A methionine exposed on a helix sits at the heart of this site, with nonpolar side chains beside it and charged and polar ones farther out. It belongs to the target, the EIIA component of the N,N'-diacetylchitobiose-specific PTS system from Pseudomonadota.

Target sequence: MFDLDKIVDDVQPTDELEDVVMGLIINAGQARSLAYKALKHAKTGDFAQAEELMAQSRKALNEAHLVQTQLIEADQGEGKTRVTLVLVHAQDHLMNAMLARELISELIELHQKIS

Starting minibinder, 80 residues: DRYKEKFLRYLKEKSYVEISEDTLNFYAEAYDLFVDAMKPKGFSPKTIFFMFLITLAEYGLFAVDDPDEALEKFREILAQ

Folding the sequences together gives this model.
């Protein structure tokens, strides 16, 4: 009799990888959400609050980047970390947050110049 | 629920972004709503957990000003 539970147990990622993927999604999501919130403040002329929110957004991105670097270091040369669809999706969120933050920074600067 | 505890602990302890108690209550309630909506569909707890995180990220719910408004928005998302 084929036992799917034993097969799954043999290849399941560790709780440590779960925590890494969770951290990536949370930090990327926080960075993106804060950047959009900062842009809203810039649109109403509150550039001091926009700057503070963008600083918070950068800190969230730095945390996500650190986690990504730790994944690369742990896997380097040995292939011990499995690439799952949820990990790929988490990396997509990180890249999107980075780009969104960069574009929002330019939009905030533009609003400052035309206000 | 070990995913709920893990998530809320991460927000309280490892997030550099300060999160109010009312906002933590939003995340706790949103998680419970999401589980209730997704569990009858037959997904595993692990899948439900990561779908929840992805949903929060996609709808910009990781920076919440008004937890009551965020919860209403989350209910609307679940109704889709």
């Amino acid at each position: 009799m084929f036992d799917l539970d034993k097969i799954v147990d043999d290849v399941q990622p560790t709780d440590e990888l779960e925590d890494v993927v969770m951290g990536l999604i949370i930090n990327a999501g926080q960075a993106r959400s804060l950047a959009y919130k900062a842009l809203k403040h810039a649109k109403t002329g509150d550039f001091a609050q926009a700057e503070e929110l963008m600083a918070q957004s950068r800190k969230a991105l730095n945390e996500a980047h650190l986690v990504q670097t730790q994944l690369i270091e742990a896997d380097q040369g040995e292939g011990k970390t499995r690439v799952t669809l949820v990990l790929v999706h988490a990396q997509d969120h990180l890249m999107n947050a980075m780009l969104a933050r960069e574009l929002i920074s330019e939009l905030i600067e533009l609003h400052q110049k035309i206000s | 629920d070990r995913y709920k505890e893990k998530f809320l602990r991460y927000l309280k302890e490892k997030s550099y972004v300060e999160i109010s108690e009312d906002t933590l209550n939003f995340y706790a309630e949103a998680y419970d709503l999401f589980v209730d909506a997704m569990k009858p569909k037959g997904f595993s707890p692990k899948t439900i957990f990561f779908m929840f995180l992805i949903t929060l990220a996609e709808y910009g719910l990781f920076a919440v000003d008004d937890p009551d408004e965020a919860l209403e928005k989350f209910r609307e998302i679940l109704a889709q």

Every structure and outcome here is a computed view of the interface, and none comes from a laboratory measurement.

At the start, the binder's first and third helices flank that methionine, target M22, while its loops reach target Q30, K37 and E63. Each trial makes one or more substitutions in the template, meaning the best binder so far, and is compared with it.

Does F49Y+I54M make the binder less effective in predicted binding? Yes, less effective. Both positions lie in the third helix, where Y49 still rests on target M22 and M54 on target H89. The contacts do not explain the loss, and neither substitution can be singled out.

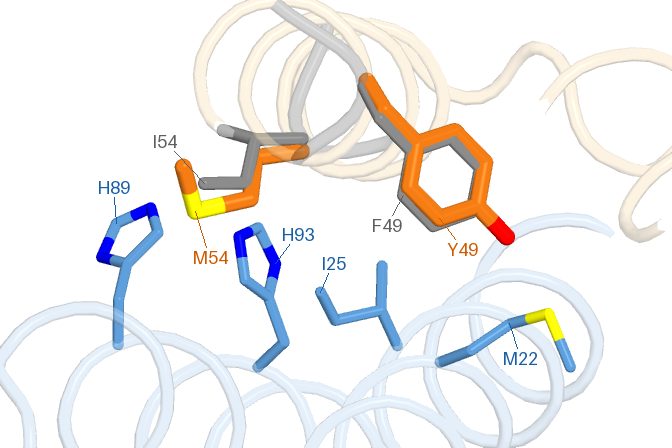
F49Y+I54M near target M22, I25, H89 and H93, with old side chains gray, new ones orange and target residues blue. Dashes in these pictures mark polar contacts in a single prediction; the description keeps to bonds found in a majority of the models.

Does Y10L+F62S give better predicted affinity than the template has? No, far poorer. In the template, first-helix Y10 covers target M22, G23 and I26 and hydrogen-bonds to N27, while loop residue F62 lies over target I26, G29 and Q30. The variant cannot be placed reliably, so its contacts are unknown. Removing both rings probably strips away much of the packing around target I26.

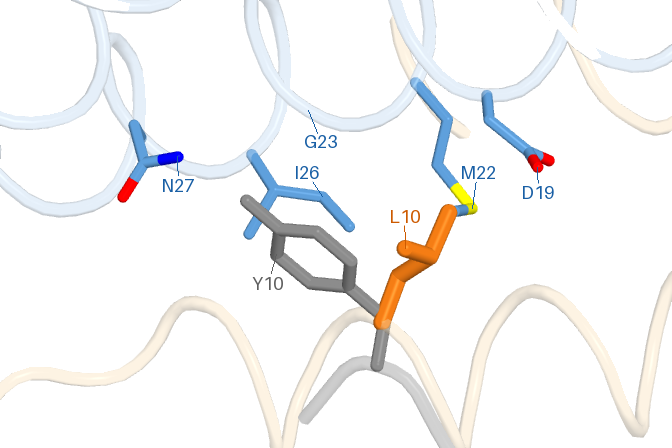
Y10L near target M22, G23, I26 and N27, with the variant laid onto the earlier design's pose.

Is Y16V+E58D predicted to outperform the template? Yes, and it becomes the new template. Loop residue 16 keeps target K59 and trades E63 for A60, and its neighbor V17 gains target Q56. In the third helix, E58 only grazes the target, whereas the shorter D58 hydrogen-bonds to target H93. A closer-fitting loop, a better-placed carboxylate or both could account for the gain.

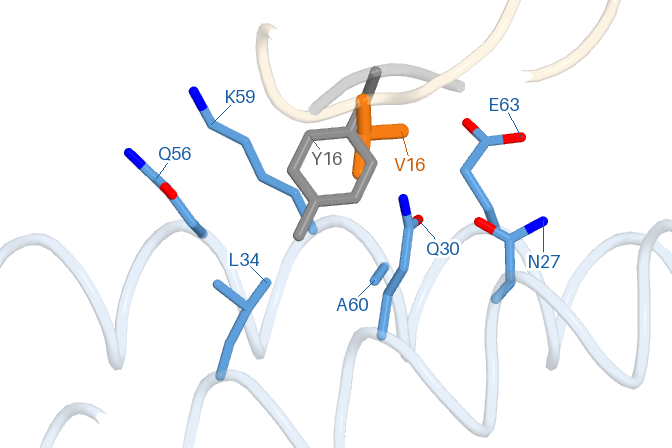
Y16V near target Q56, K59, A60 and E63.

Does Y10M+K12R strengthen or weaken the modelled complex? It weakens it. Binder M10 still meets target M22 and I26, but loses the tyrosine's contact with G23 and its hydrogen bond to N27. Position 12, on the same helix, has no lasting contact as either lysine or arginine. That makes Y10M the likelier cause, though the pair does not isolate it.

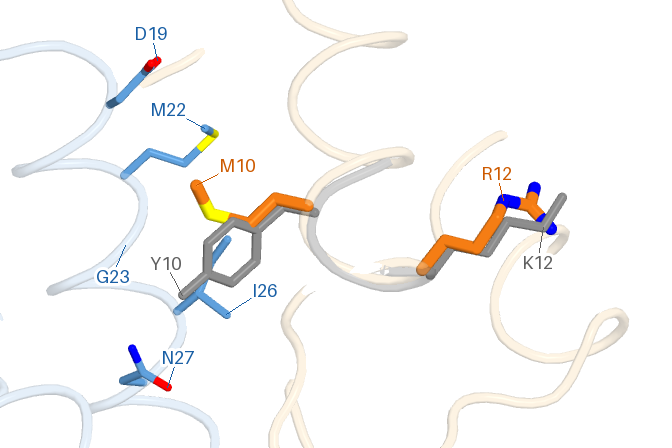
Y10M+K12R with target M22, G23, I26 and N27.

Does the Y10K variant gain or lose predicted affinity? It loses a great deal. Lysine also reaches target M22 and I26 while giving up G23 and N27. Binder K14 and V16 pick up contacts, but F50 comes away from target M22 and I25. A flexible, charged chain seems a poor replacement for a ring that covers a nonpolar patch and holds a hydroxyl at its edge.

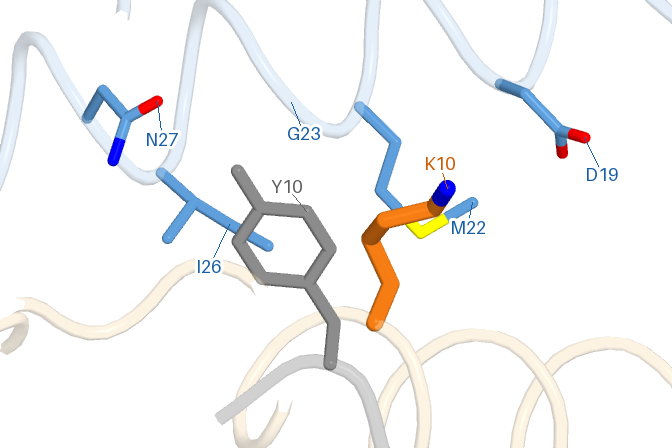
Y10K near target D19, M22, G23, I26 and N27.

Could you tell me whether F7L improves the computed affinity? No, affinity is about steady, and the template stays. First-helix F7 leans on target I26, while L7 only brushes M22 and I26. The ring's contact therefore appears to contribute little.

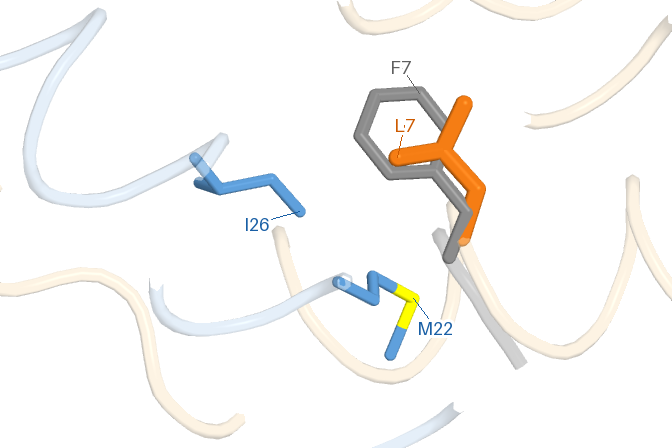
F7L beside target M22 and I26.

Is F7L+D58Y expected to render the binder less effective? Yes, less effective. L7 again makes only light contact, and since F7L alone changes little, D58Y is the probable cause. Y58 makes a backbone hydrogen bond with target R32 but lacks the aspartate's bond to H93, and binder F50 loses target M22. A small carboxylate may suit this polar spot better than a bulky ring.

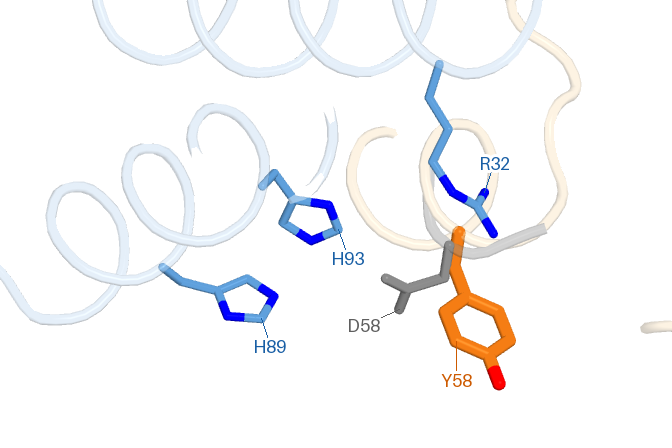
D58Y near target R32, H89 and H93.

Does R2E+F43Y give better predicted affinity than the template? No, about equal, so it is not carried forward. Reversing the charge at first-helix position 2 removes a salt bridge to target E18. Loop position 43 loses a faint contact with target D5, and binder F50 slips off target M22. The bridge may be worth little because water competes well for charges at an interface's edge.

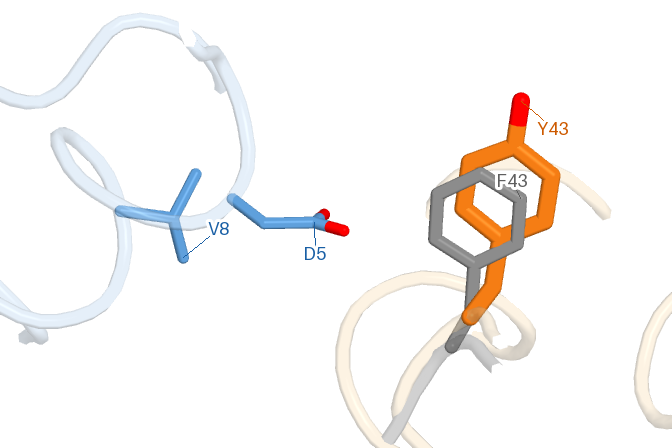
F43Y near target D5 and V8.

Would K6Y+G60S be expected to outperform the template? No, it underperforms badly. First-helix K6 forms salt bridges with target E18 and D19. Y6 keeps target M22 and reaches P13 but cannot pair with those charges, and binder Y3 also loses target E18. In the loop, S60 rests against target S33 without the backbone hydrogen bond that glycine makes. Lost charge pairing, a less accommodating loop or both may be responsible.

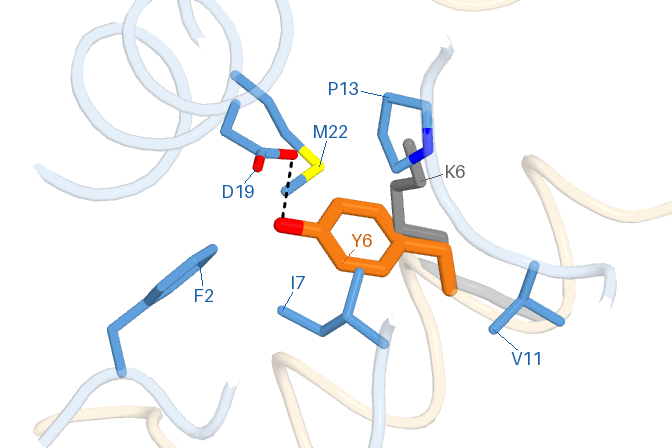
K6Y near target P13, D19 and M22, with the old binder laid onto the new pose.

Does F49S+A57S strengthen or weaken the predicted complex? It strengthens it, and both third-helix substitutions enter the template. Where A57 simply touches target H93, S57 hydrogen-bonds to it and adds a backbone bond with target R32. S49 gives up the phenylalanine's contact with target M22. Elsewhere, binder Y3 leaves target E18, and binder V17 shifts from target Q56 to Q30. The new hydrogen bonds are a plausible explanation, but neither substitution is tested alone.

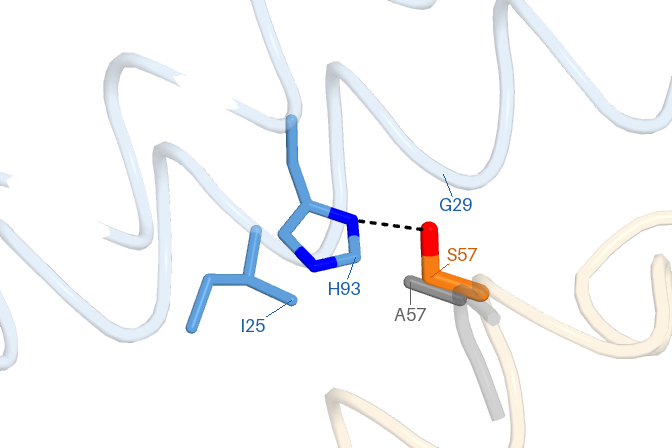
A57S near target I25, G29 and H93.

Does I54N+F62V gain or lose computed affinity? It loses heavily. N54 replaces nonpolar contact with target H89 by hydrogen bonds to H89 and H93. V62 keeps target G29 and Q30 but no longer reaches I26, and its backbone bond moves from S33 to Q30. Nearby contacts rearrange too. The new bonds may not repay the cost of burying an amide and removing a ring.

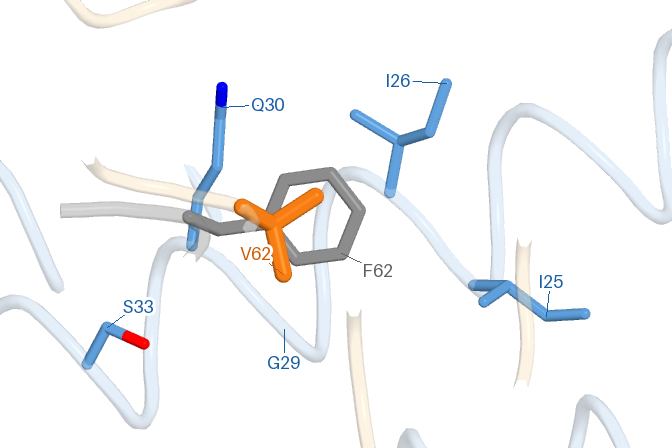
F62V near target I26, G29, Q30 and S33.

May I ask whether V16Y+S57D improves predicted affinity? No, affinity drops. The restored tyrosine meets target K59 and E63 but misses A60, and binder V17 loses target L34. D57 keeps a hydrogen bond to target H93, presses against G29 and H93, and adds a salt bridge to R32. Those contacts look favorable, so the cost may lie in the bulkier loop residue or in confining a charge next to binder D58.

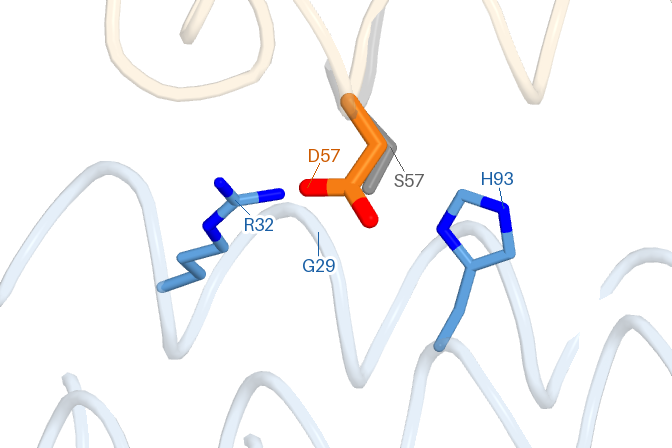
S57D near target G29, R32 and H93.

Does L11I+S57A leave the binder less effective in modelled binding? Yes, less effective. First-helix position 11 only skims the target with either side chain. A57 loses the serine's hydrogen bond to target H93 and the backbone bond with R32, while contacts shift at binder V16, V17 and L53. This supports a role for the serine hydroxyl, although L11I may share the blame.

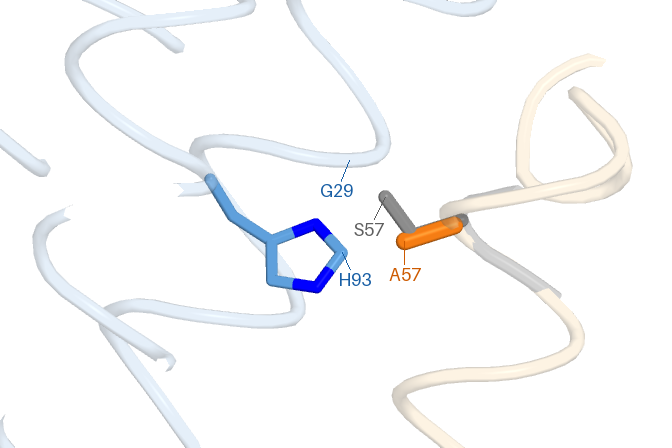
S57A beside target G29 and H93.

Does I54F give better computed affinity than the template has? Yes, better, and it joins the template. I54 rests on target H89, whereas F54 spreads across target I25, V86, H89, A90 and H93. Binder F50 also gains target I25, though binder S57 loses its backbone bond with target R32. The larger ring appears to fill space between target helices that isoleucine leaves open.

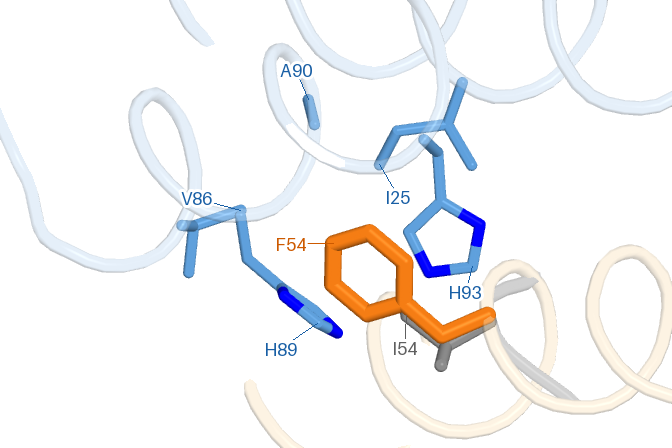
I54F among target I25, V86, H89, A90 and H93.

Is V17E predicted to outperform the template? No, it underperforms. Loop residue V17 sits against target Q56, while E17 makes only glancing contact with L34 and Q56. Glutamate gives up compact nonpolar packing and finds no salt bridge in return, which probably explains the loss.

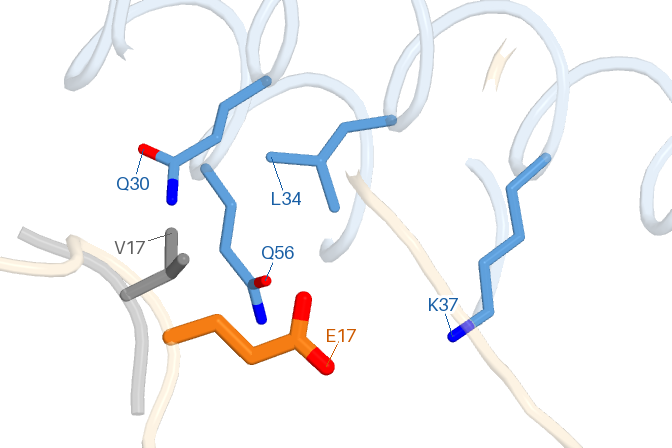
V17E near target Q30, L34, K37 and Q56.

Does K46V strengthen or weaken the modelled complex? Neither to any clear degree, so the template keeps K46. This third-helix lysine lies along target E18 and forms a salt bridge with it, while valine scarcely reaches it. As with binder R2, pairing with that glutamate seems dispensable.

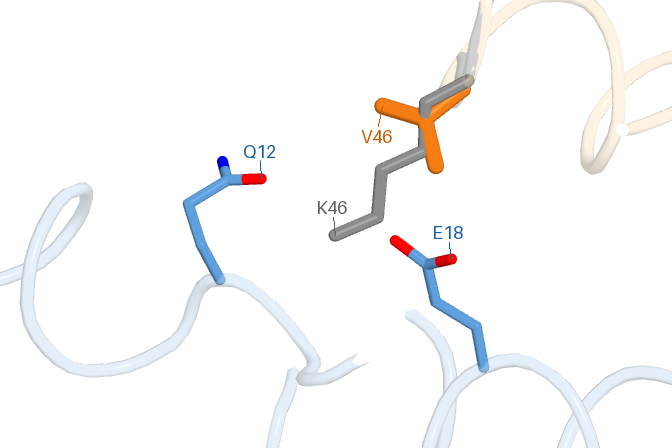
K46V near target Q12 and E18.

Does F62H+D65W gain or lose predicted affinity? It loses affinity. H62 retains the phenylalanine's contacts with target I26, G29, Q30 and S33. Farther along the loop, W65 still touches target K37 but cannot form the aspartate's salt bridge. Either the missing bridge or a more polar ring over target I26 could be the cause.

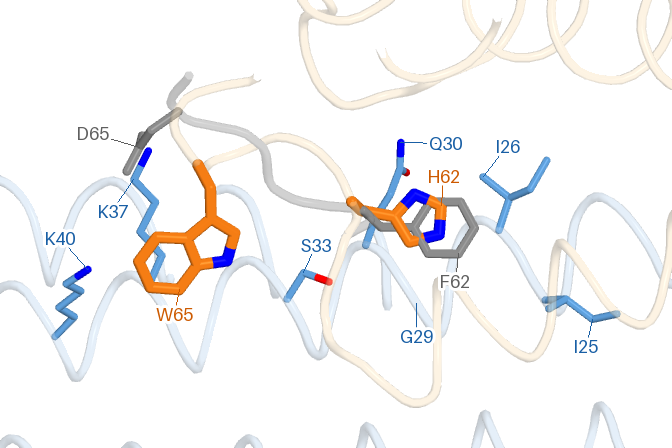
F62H+D65W with target I26, G29, Q30, S33 and K37.

Could you say whether V16R+F50V improves the expected affinity? No, affinity drops. R16 forms a salt bridge with target E63 but leaves K59 and A60. In the third helix, V50 keeps target V86 and falls short of V21 and I25, which phenylalanine reaches. Binder S57 regains its backbone bond with target R32. Lost packing at either position plausibly outweighs these polar gains.

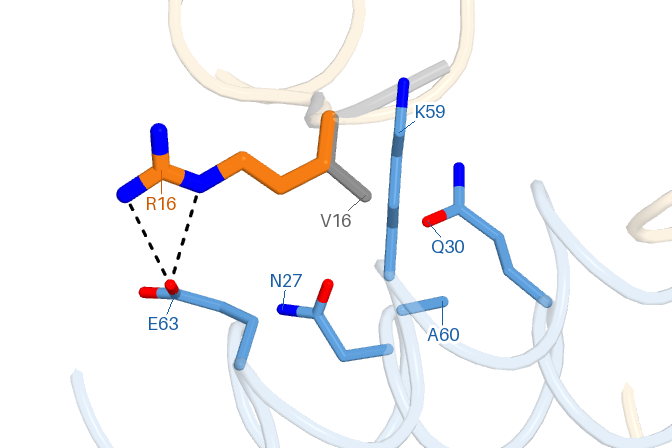
V16R near target K59, A60 and E63.

Which design comes out best overall? It is the one carrying Y16V+F49S+I54F+A57S+E58D. It is predicted to bind far better than the starting design, and its interface is modelled with confidence.

Final sequence: DRYKEKFLRYLKEKSVVEISEDTLNFYAEAYDLFVDAMKPKGFSPKTISFMFLFTLSDYGLFAVDDPDEALEKFREILAQ

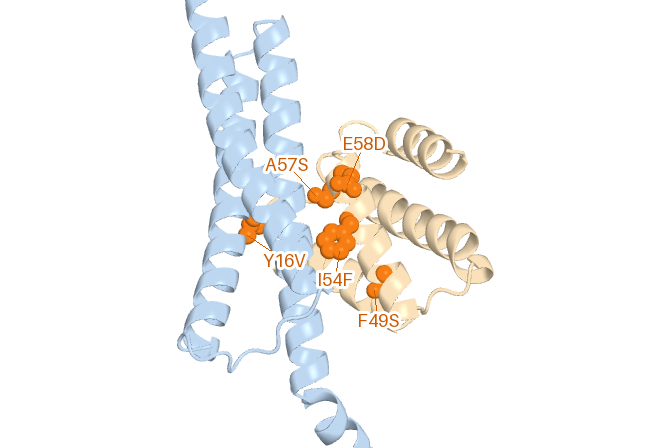
The whole final complex, with the target pale blue, the binder pale orange and side chains that differ from the start as orange spheres.

What does this target want from a binder? The predictions favor broad nonpolar coverage of its helices. Binder Y10 covers target M22, G23 and I26 while bonding to N27, and binder F54 spans the surface from target I25 to H93. Single substitutions support both choices. Binder F50 and F62 extend the aromatic cover, on evidence from paired substitutions, alongside the untested L53.

Around that core, the predictions favor small polar side chains near target H93, namely binder S57 and D58, although only S57 retains its hydrogen bond in the final model. They also favor compact valines at binder positions 16 and 17. Binder K6 opposite target D19 and binder D65 opposite target K37 look worth keeping, though neither is tested alone. Binder positions 2, 7, 43 and 46 tolerate the replacements tried.

The predictions discourage shrinking the core rings, replacing them with polar or charged side chains, and putting glutamate at binder position 17. They also argue against trading packing for a new hydrogen bond or salt bridge at the core of the interface, where close nonpolar fit appears to matter most.